# Improving a Nanobody Against a GFA Family Protein, One Trial at a Time

The target is a GFA family protein from Hyphomonadaceae.

Target sequence: MKTFTGGCQCGAVRYEVDGPLHFSAICHCPSCRKSAGAPMVGWVMFEQARLRCDRKGVTGFASSDGVMRSFCATCGTSLFFEADYLPGLVDITAESLDAPYPEVLPQAQIWTAHETESVKALAGMARFEALPPQS

Starting nanobody, the first template, numbered sequentially along the chain: QVQLVESGGGLVQAGGSLRLSCAASGSLGNVVNMGWYRQAPGKERELVAAIILYIGLTYYADSVKGRFTISRDNAKNTVYLQMNSLKPEDTAVYYCAAVDHIGDKRYWGQGTQVTVSS

Here is the predicted structure of the unmutated complex.
């Protein structure tokens, strides 16, 4: 059994979670995109009972009936997704984890029917290892 | 649009078994969860069992663990609830439900009565 650690950008929220990891995916759905302000969001699914987090600095938004999206009240880092249709489970944003953990590499992309045009175009975009060079 | 049709309810003696079926039809591609809820007279509807379709994980309420089993037949888009060792407190109307993540919609069947006599 492995313990994963993570938290928000400002450090006010920290968490630990023990495996097993049930699913790891990149989600393209509109609700995830709007919630995180991002073209897609990586999620890692764990059991709620194995998550340890002092939620003092955590706030949330009930994005629909039975759904809670949790984020740091200070810096806004998206952290948790919990839903009554996923009883006993919690999705944790992959990018809020501390280390690159090999175990959290996405196993799938989900909701690609809602993939943005920006994401579809990624393979053809210019790539720079840092900022583009001055022309 | 999702339609759900339950069957298999009835009257049974305590200690007996029933198997409920829920046939789903319509636009199922966005359905992430199917499950069974129950509502006894004067009580709130409560979740009994669910299956998270894209990973196959199952959930059971503590009151039914070890006695009830949820399963599915993907070819028929049907979810089953095998109910063993039934008790009078299992008496309720049982509803099949499906959850569509994208539309934030919950679909309900018409319900099937389960009555457990002592």
């Amino acid at each position: 059994m492995k313990t994963f650690t993570g938290g928000c950008q400002c450090g006010a929220v920290r968490y630990e979670v023990d495996g097993p990891l049930h699913f790891s995916a990149i989600c393209h759905c509109p609700s995830c995109r709007k919630s995180a302000g991002a073209p897609m969001v990586g999620w890692v699914m764990f059991e709620q009972a194995r998550l340890r987090c002092d939620r003092k600095g955590v706030t949330g938004f009930a994005s629909s009936d039975g759904v809670m999206r949790s984020f740091c009240a200070t810096c806004g880092t998206s952290l948790f997704f919990e839903a009554d249709y996923l009883p006993g489970l919690v999705d944790i944003t992959a990018e809020s984890l501390d280390a690159p953990y090999p175990e959290v590499l996405p196993q799938a992309q989900i909701w690609t029917a809602h993939e943005t045009e920006s994401v579809k175009a990624l393979a053809g975009m210019a790539r720079f290892e840092a900022l583009p060079p001055q022309s | 649009q999702v339609q759900l049709v339950e069957s298999g309810g009835g009257l049974v003696q305590a200690g007996g078994s029933l198997r409920l079926s829920c046939a789903a039809s319509g636009s199922l591609g966005n359905v992430v969860n199917m499950g069974w809820y129950r509502q006894a007279p004067g009580k709130e509807r409560e979740l009994v069992a669910a299956i998270i379709l894209y990973i196959g994980l199952t959930y059971y309420a503590d009151s039914v663990k070890g006695r009830f089993t949820i399963s599915r037949d993907n070819a028929k888009n049907t979810v089953y609830l095998q109910m063993n060792s039934l008790k009078p407190e299992d008496t309720a109307v049982y509803y099949c439900a499906a959850v569509d993540h994208i539309g934030d919609k919950r679909y309900w069947g018409q319900g099937t009565q389960v009555t457990v006599s002592s």

Every structure and every outcome below is computed by a structure prediction model; none has been tested in an experiment.

## Trial 1: I52->V / Y54->R / Y59->K

All three replacements fall in CDR2 of the binder. In the template, I52 rests against the target's L86, Y54 lies against F23, and Y59 covers P87. The replacements trim one aliphatic side chain slightly and exchange two aromatic rings for long, positively charged chains.

I52->V / Y54->R / Y59->K appears strongly detrimental to binding in the prediction, and the template stays as it is. The model no longer places the binder on the target with any certainty, so there are no new contacts to read. A likely reason is that positive charge suits neither F23 nor P87, both nonpolar, though the trial cannot say which replacement does the harm.

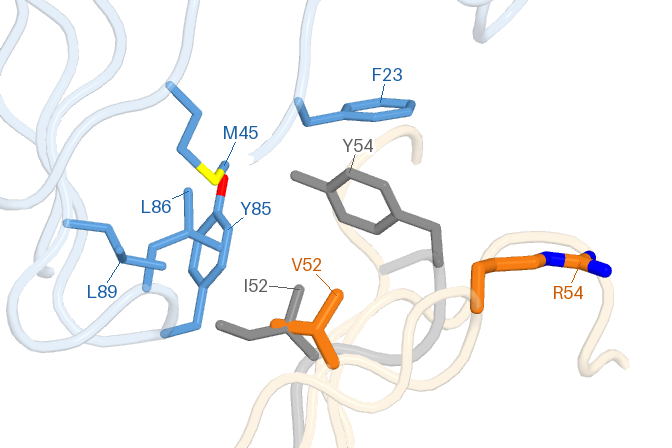
I52->V and Y54->R laid onto the template's pose, near target residues F23, M45, Y85, L86 and L89, with old side chains gray, new ones orange and the target blue. Here and below, any dashes link polar atoms that lie close in one sampled model; the text goes by what most predictions agree on, which may be fewer bonds.

## Trial 2: G29->A / Y59->L / V99->F

G29, in CDR1, only grazes the target's W111. Y59 again covers P87, and V99, in CDR3, sits against Y85. The replacements add a methyl group at 29, remove a ring at 59 and add one at 99.

Carrying G29->A / Y59->L / V99->F, the binder is probably a weaker binder than the template, which is kept. The new L59 still meets P87 and also reaches L89, while F99 holds on to Y85. A29 has no lasting contact. Elsewhere, the binder's I102 loses its touch on C29. The local contacts at 59 and 99 therefore do not explain the drop, and the three replacements cannot be separated.

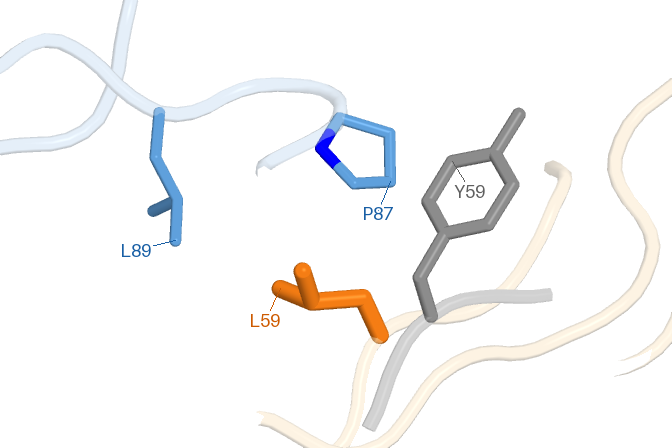
Y59->L beside target residues P87 and L89.

## Trial 3: G29->L / N30->L / N33->P

These three lie in CDR1. G29 grazes W111, and N30 sits against the same tryptophan. N33 does more: its side chain hydrogen-bonds to the backbone of the target's Y85 and also rests against that residue.

G29->L / N30->L / N33->P in the binder is expected to lower affinity for the target by a wide margin, so the template is unchanged. P33 still touches Y85, but the hydrogen bond is gone. L30 keeps only a marginal contact with W111, and L29 just reaches A113. Contacts from V32 to Y85, L57 to L89 and I102 to C29 disappear as well. Proline's side chain cannot form the hydrogen bond that asparagine's does, which probably contributes, although the other two replacements may share the blame.

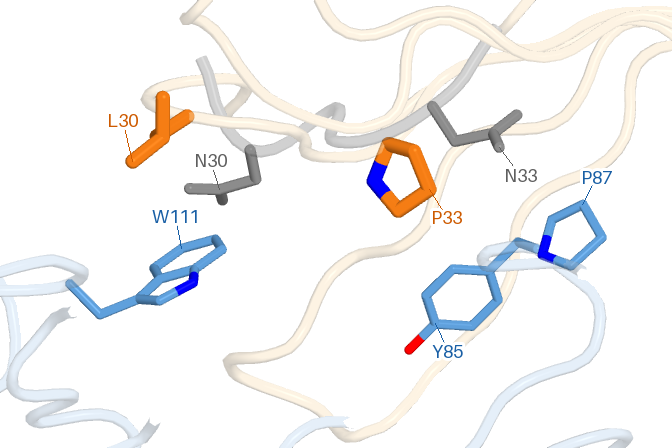
N33->P and N30->L near target residues Y85, P87 and W111.

## Trial 4: V32->L / H101->W / R106->S

V32 rests against Y85. H101, in CDR3, hydrogen-bonds to Y85 and sits against W111. R106, also in CDR3, makes a salt bridge with the target's D84, and its side chain hydrogen-bonds to the backbone of D65.

V32->L / H101->W / R106->S leaves the nanobody a weaker binder, by prediction, and the template is retained. L32 keeps Y85 and W101 keeps W111, but the hydrogen bond from position 101 is lost, and S106 has no lasting contact with the target. Serine is short and uncharged, so it cannot replace arginine's salt bridge with D84; that is a plausible part of the loss, not a proven one.

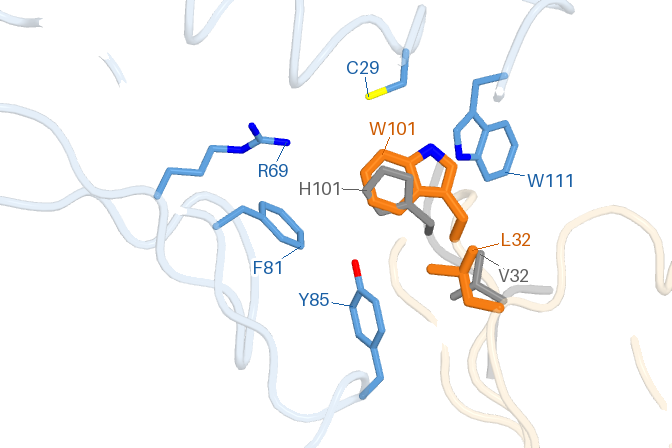
H101->W and V32->L near target residues C29, R69, F81, Y85 and W111.

## Trial 5: N33->T

This trial tests a single replacement. N33 is the CDR1 residue whose side chain hydrogen-bonds to the backbone of Y85 while resting against it. Threonine is also small and polar, with a hydroxyl group in place of the amide.

With N33->T, the binder likely ranks above the template, and it becomes the new template. T33 makes the same hydrogen bond to the backbone of Y85 and keeps the same contact with its side. The replacement stands alone, so the predicted gain belongs to it, but the listed contacts do not show where the gain comes from.

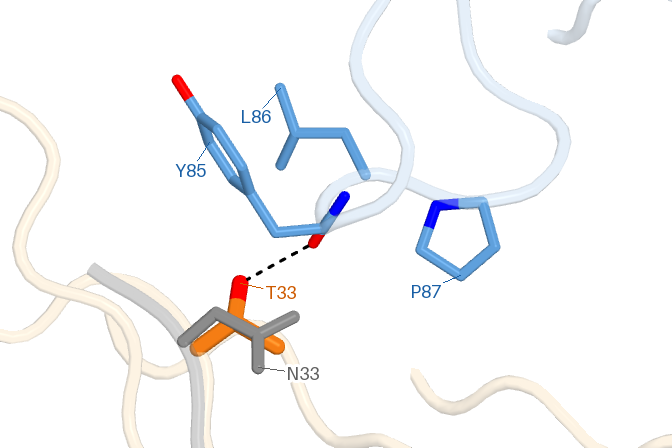
N33->T beside target residues Y85, L86 and P87.

## Trial 6: I52->L

Again there is one replacement. I52, in CDR2, rests against the target's L86. Leucine has the same size and the same nonpolar character, but branches differently.

I52->L likely makes the nanobody, relative to the template, a looser binder, so I52 stays. L52 keeps L86 and adds M45, yet V32 loses its contact with W111 and H101 loses its hydrogen bond to Y85. The losses elsewhere may outweigh the extra contact, a reminder that a replacement can gain locally and still cost the interface as a whole.

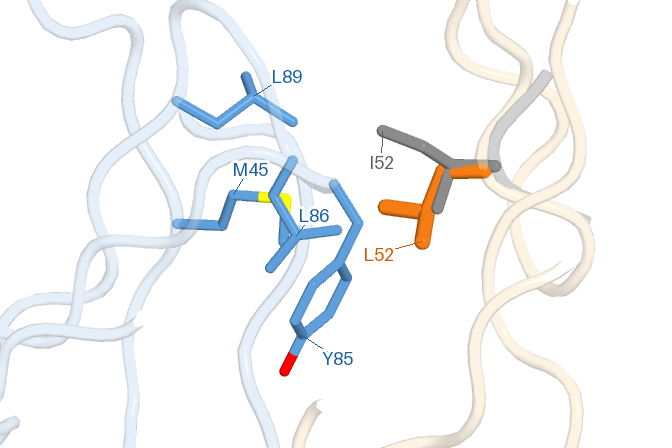
I52->L near target residues M45, Y85, L86 and L89.

## Trial 7: N30->S / T33->V / I102->T

N30 sits against W111. T33 hydrogen-bonds through its side chain to the backbone of Y85. I102, in CDR3, touches C29, W111 and H114 of the target.

N30->S / T33->V / I102->T appears detrimental to binding in the prediction, and the template is not replaced. S30 keeps W111. V33 touches Y85 and L86 but no longer makes the hydrogen bond. T102 gives up all three of I102's contacts, and its backbone hydrogen-bonds to S64 instead. V32 lets go of Y85 and W111, while H101 exchanges its side chain's hydrogen bond to Y85 for one from its backbone. Threonine is smaller and more polar than isoleucine, so it probably fills the space beside W111 less well, but the effect of each replacement remains mixed with the others.

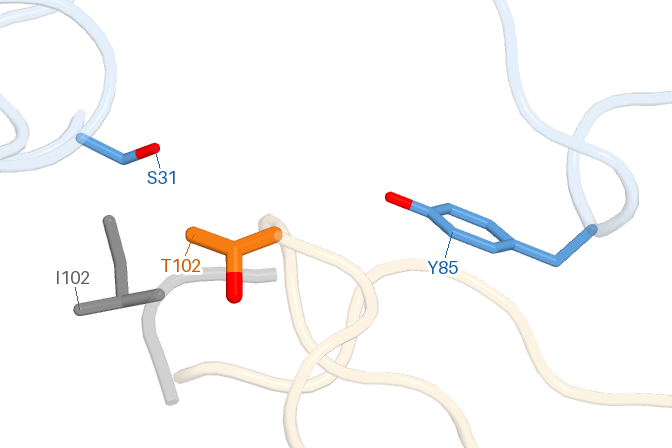
I102->T, with the old binder laid onto the new pose, near target residues S31 and Y85.

## Trial 8: T33->V / Y54->K / D104->N

T33 has the hydrogen bond to the backbone of Y85, Y54 lies against F23, and D104, in CDR3, hydrogen-bonds to S64 and rests against it. The replacements remove a hydroxyl, turn a ring into a positively charged chain, and neutralize an acid.

Carrying T33->V / Y54->K / D104->N, the binder is probably a far weaker binder than the template, which stands. As in trial 1, the model finds no dependable placement, so new contacts cannot be described. Lysine's charge is a poor match for the nonpolar ring of F23, and that may matter here, but three replacements change together.

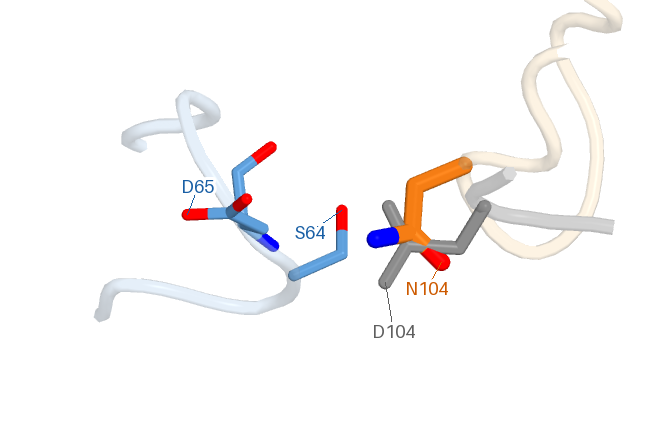
D104->N near target residues S64 and D65.

## Trial 9: L28->I / L53->I / H101->P

L28, in CDR1, and L53, in CDR2, have no lasting contact with the target. H101 hydrogen-bonds to Y85 and sits against W111. Proline is compact and nonpolar, and its side chain cannot make that bond.

L28->I / L53->I / H101->P in the binder is expected to raise affinity for the target, and this version becomes the new template. I28 and I53 still touch nothing on the target. P101 rests against Y85, without the hydrogen bond or the contact with W111. I55 gains M45, while D104 loses its hydrogen bond to S64. The tally of contacts does not clearly explain the improvement, and the three replacements share it.

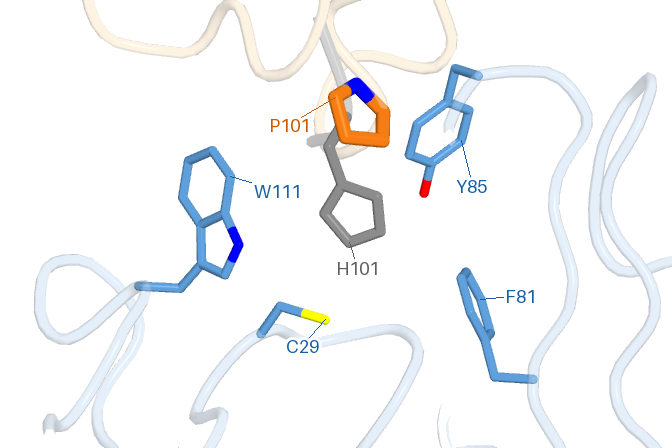
H101->P near target residues C29, F81, Y85 and W111.

## Trial 10: V99->G / P101->F / D104->E

V99 and P101 both rest against Y85, and D104 now has only a slight contact with S64. The replacements strip one side chain away, add a large ring, and lengthen an acid.

V99->G / P101->F / D104->E leaves the nanobody a much weaker binder, by prediction, and the template holds. Yet the new contacts look rich. F101 touches C27, C29, F81, Y85 and W111. E104 forms a salt bridge with R69, hydrogen-bonds to S31 and S63, and hydrogen-bonds through its backbone to S64. Against that, G99 scarcely meets Y85, I55 loses M45, and I102 loses C29. Glycine has no side chain to cover Y85, which may be part of the cost; no replacement can be singled out.

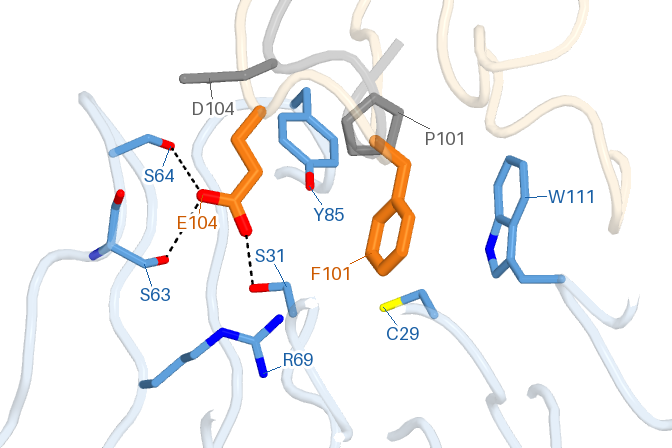
P101->F and D104->E near target residues C29, S31, S63, S64, R69, Y85 and W111.

## Trial 11: I28->L / L57->V / P101->S

I28 has no lasting contact, and leucine here restores the starting residue. L57, in CDR2, rests against H22 and L89. P101 sits against Y85.

With I28->L / L57->V / P101->S, the binder likely ranks below the template, which carries on. V57 keeps both H22 and L89, S101 keeps Y85, and L28 still touches nothing. The one listed loss is I102's contact with C29. Serine is more polar than proline and may suit the side of Y85 less well, but this trial does not isolate it.

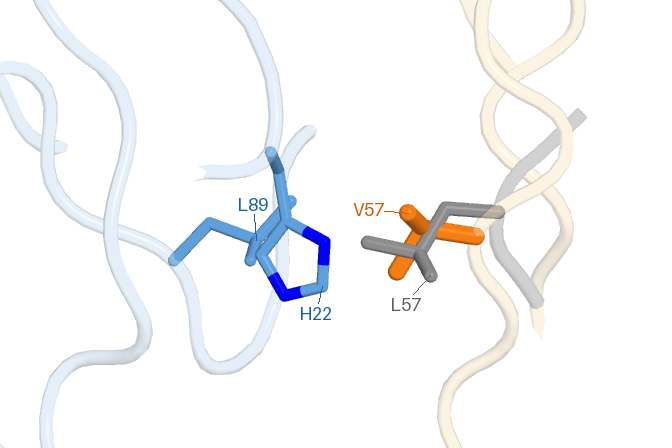
L57->V beside target residues H22 and L89.

## Trial 12: V32->I / Y59->N

V32 touches Y85 and W111, and Y59 covers P87. Isoleucine is slightly larger than valine; asparagine is smaller than tyrosine, polar, and has no ring.

V32->I / Y59->N likely makes the nanobody, relative to the template, a looser binder, so neither replacement is kept. I32 retains Y85 but loses W111. N59 still touches P87 and adds a side-chain hydrogen bond to its backbone. A50 gains P87 and P101 gains W111, while I55 loses M45. The new hydrogen bond evidently does not compensate, perhaps because asparagine offers P87 less nonpolar surface than tyrosine's ring.

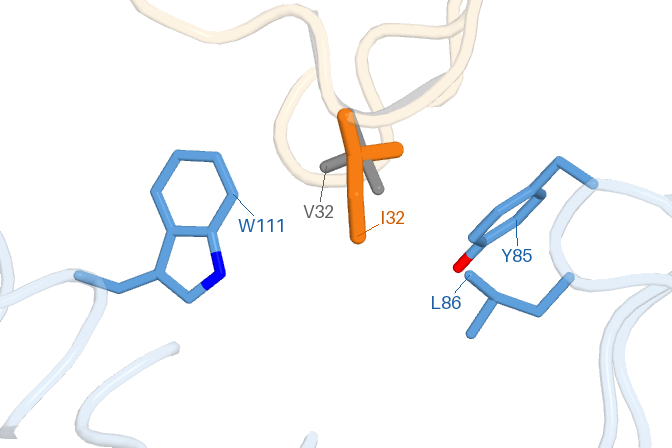
V32->I near target residues Y85, L86 and W111.

## Trial 13: L57->I

This is a single replacement in CDR2. L57 rests against H22 and L89, and isoleucine matches it in size and polarity.

L57->I appears inconsequential for binding in the prediction, and the template keeps L57. I57 still meets H22 but no longer L89. The similar size and nonpolar character of the two side chains probably account for the even result.

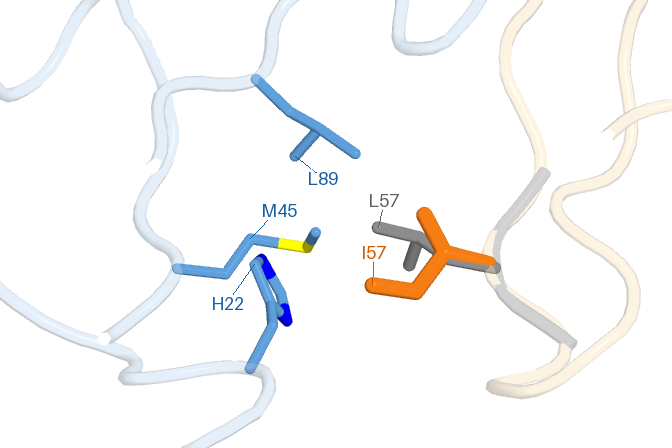
L57->I near target residues H22, M45 and L89.

## Trial 14: D100->E / G103->N

Both residues are in CDR3, and neither has a lasting contact with the target. Glutamate keeps the negative charge of D100 on a longer chain, while asparagine gives position 103 a polar side chain.

Carrying D100->E / G103->N, the binder is probably a stronger binder than the template, and it takes over as the new template. E100 and N103 also lack lasting contacts with the target. The contacts therefore offer no explanation, and the two replacements share the credit.

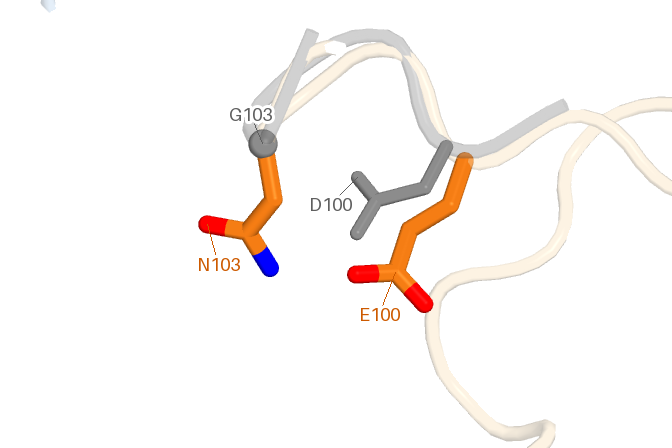
D100->E and G103->N, with no target residue close enough to be drawn.

## Trial 15: Y59->W / D104->E

Y59 covers P87, and D104 lightly touches S64 and D65. Tryptophan is a larger aromatic residue, and glutamate is a longer acid.

Y59->W / D104->E in the binder is expected to leave affinity for the target intact, so the template does not change. W59 stays against P87, and E104 rests against S64. Keeping an aromatic ring at 59 and a negative charge at 104 probably explains why little shifts.

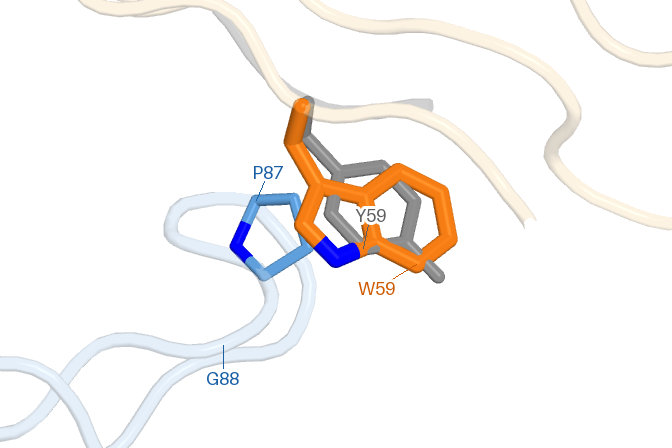
Y59->W beside target residues P87 and G88.

## Trial 16: I52->L / Y59->F

I52 rests against L86, and Y59 covers P87. Phenylalanine keeps tyrosine's ring but drops its hydroxyl.

I52->L / Y59->F leaves the nanobody an equally good binder, by prediction, and the template remains. L52 touches M45, L86 and L89, F59 keeps P87, and I55 loses M45. The hydroxyl at 59 seems dispensable, presumably because the ring supplies the contact with P87.

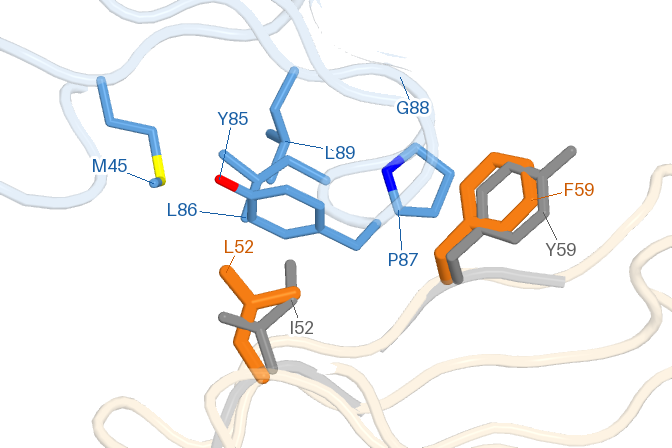
I52->L and Y59->F near target residues M45, Y85, L86, P87, G88 and L89.

## The best design

The overall best is the template set in trial 14. It combines N33->T, L28->I / L53->I / H101->P and D100->E / G103->N, and it is predicted to bind far better than the starting nanobody.

Final sequence: QVQLVESGGGLVQAGGSLRLSCAASGSIGNVVTMGWYRQAPGKERELVAAIIIYIGLTYYADSVKGRFTISRDNAKNTVYLQMNSLKPEDTAVYYCAAVEPINDKRYWGQGTQVTVSS

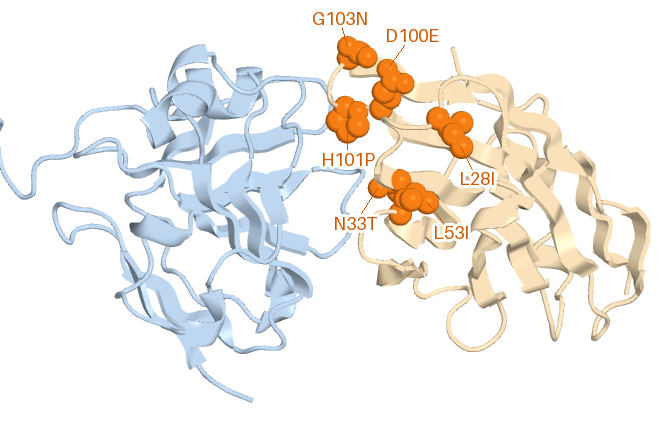
The whole final complex, target pale blue and binder pale orange, with the side chains that differ from the start as orange spheres.

## What this target wants from a binder

The predictions favor a largely nonpolar binder surface, anchored by a few polar contacts. In CDR2, position 54 calls for an aromatic ring against F23; both trials that put a positive charge there lose the pose, though always with other replacements. Position 59 accepts Y, W or F over P87, while K, L and N appear only in weaker combinations. Position 57 tolerates L or I. Position 52 favors I, since L is worse alone but neutral beside Y59->F.

In CDR1, position 33 favors a small side chain that can hydrogen-bond to the backbone of Y85. T is predicted better than N, while P and V occur only in losing sets. V32 and N30 are best left alone on present evidence.

In CDR3, P at 101 belongs to an improved set, whereas W, F and S belong to weaker ones. Keeping V99 against Y85, I102 beside W111 and R106 paired with D84 is the cautious choice, as every trial that changes them fares worse, though never in isolation. Position 104 seems to accept D or E.

Two habits are worth avoiding: counting contacts as if more were always better, and ignoring residues that touch nothing, since changes at 100 and 103 accompany a predicted gain.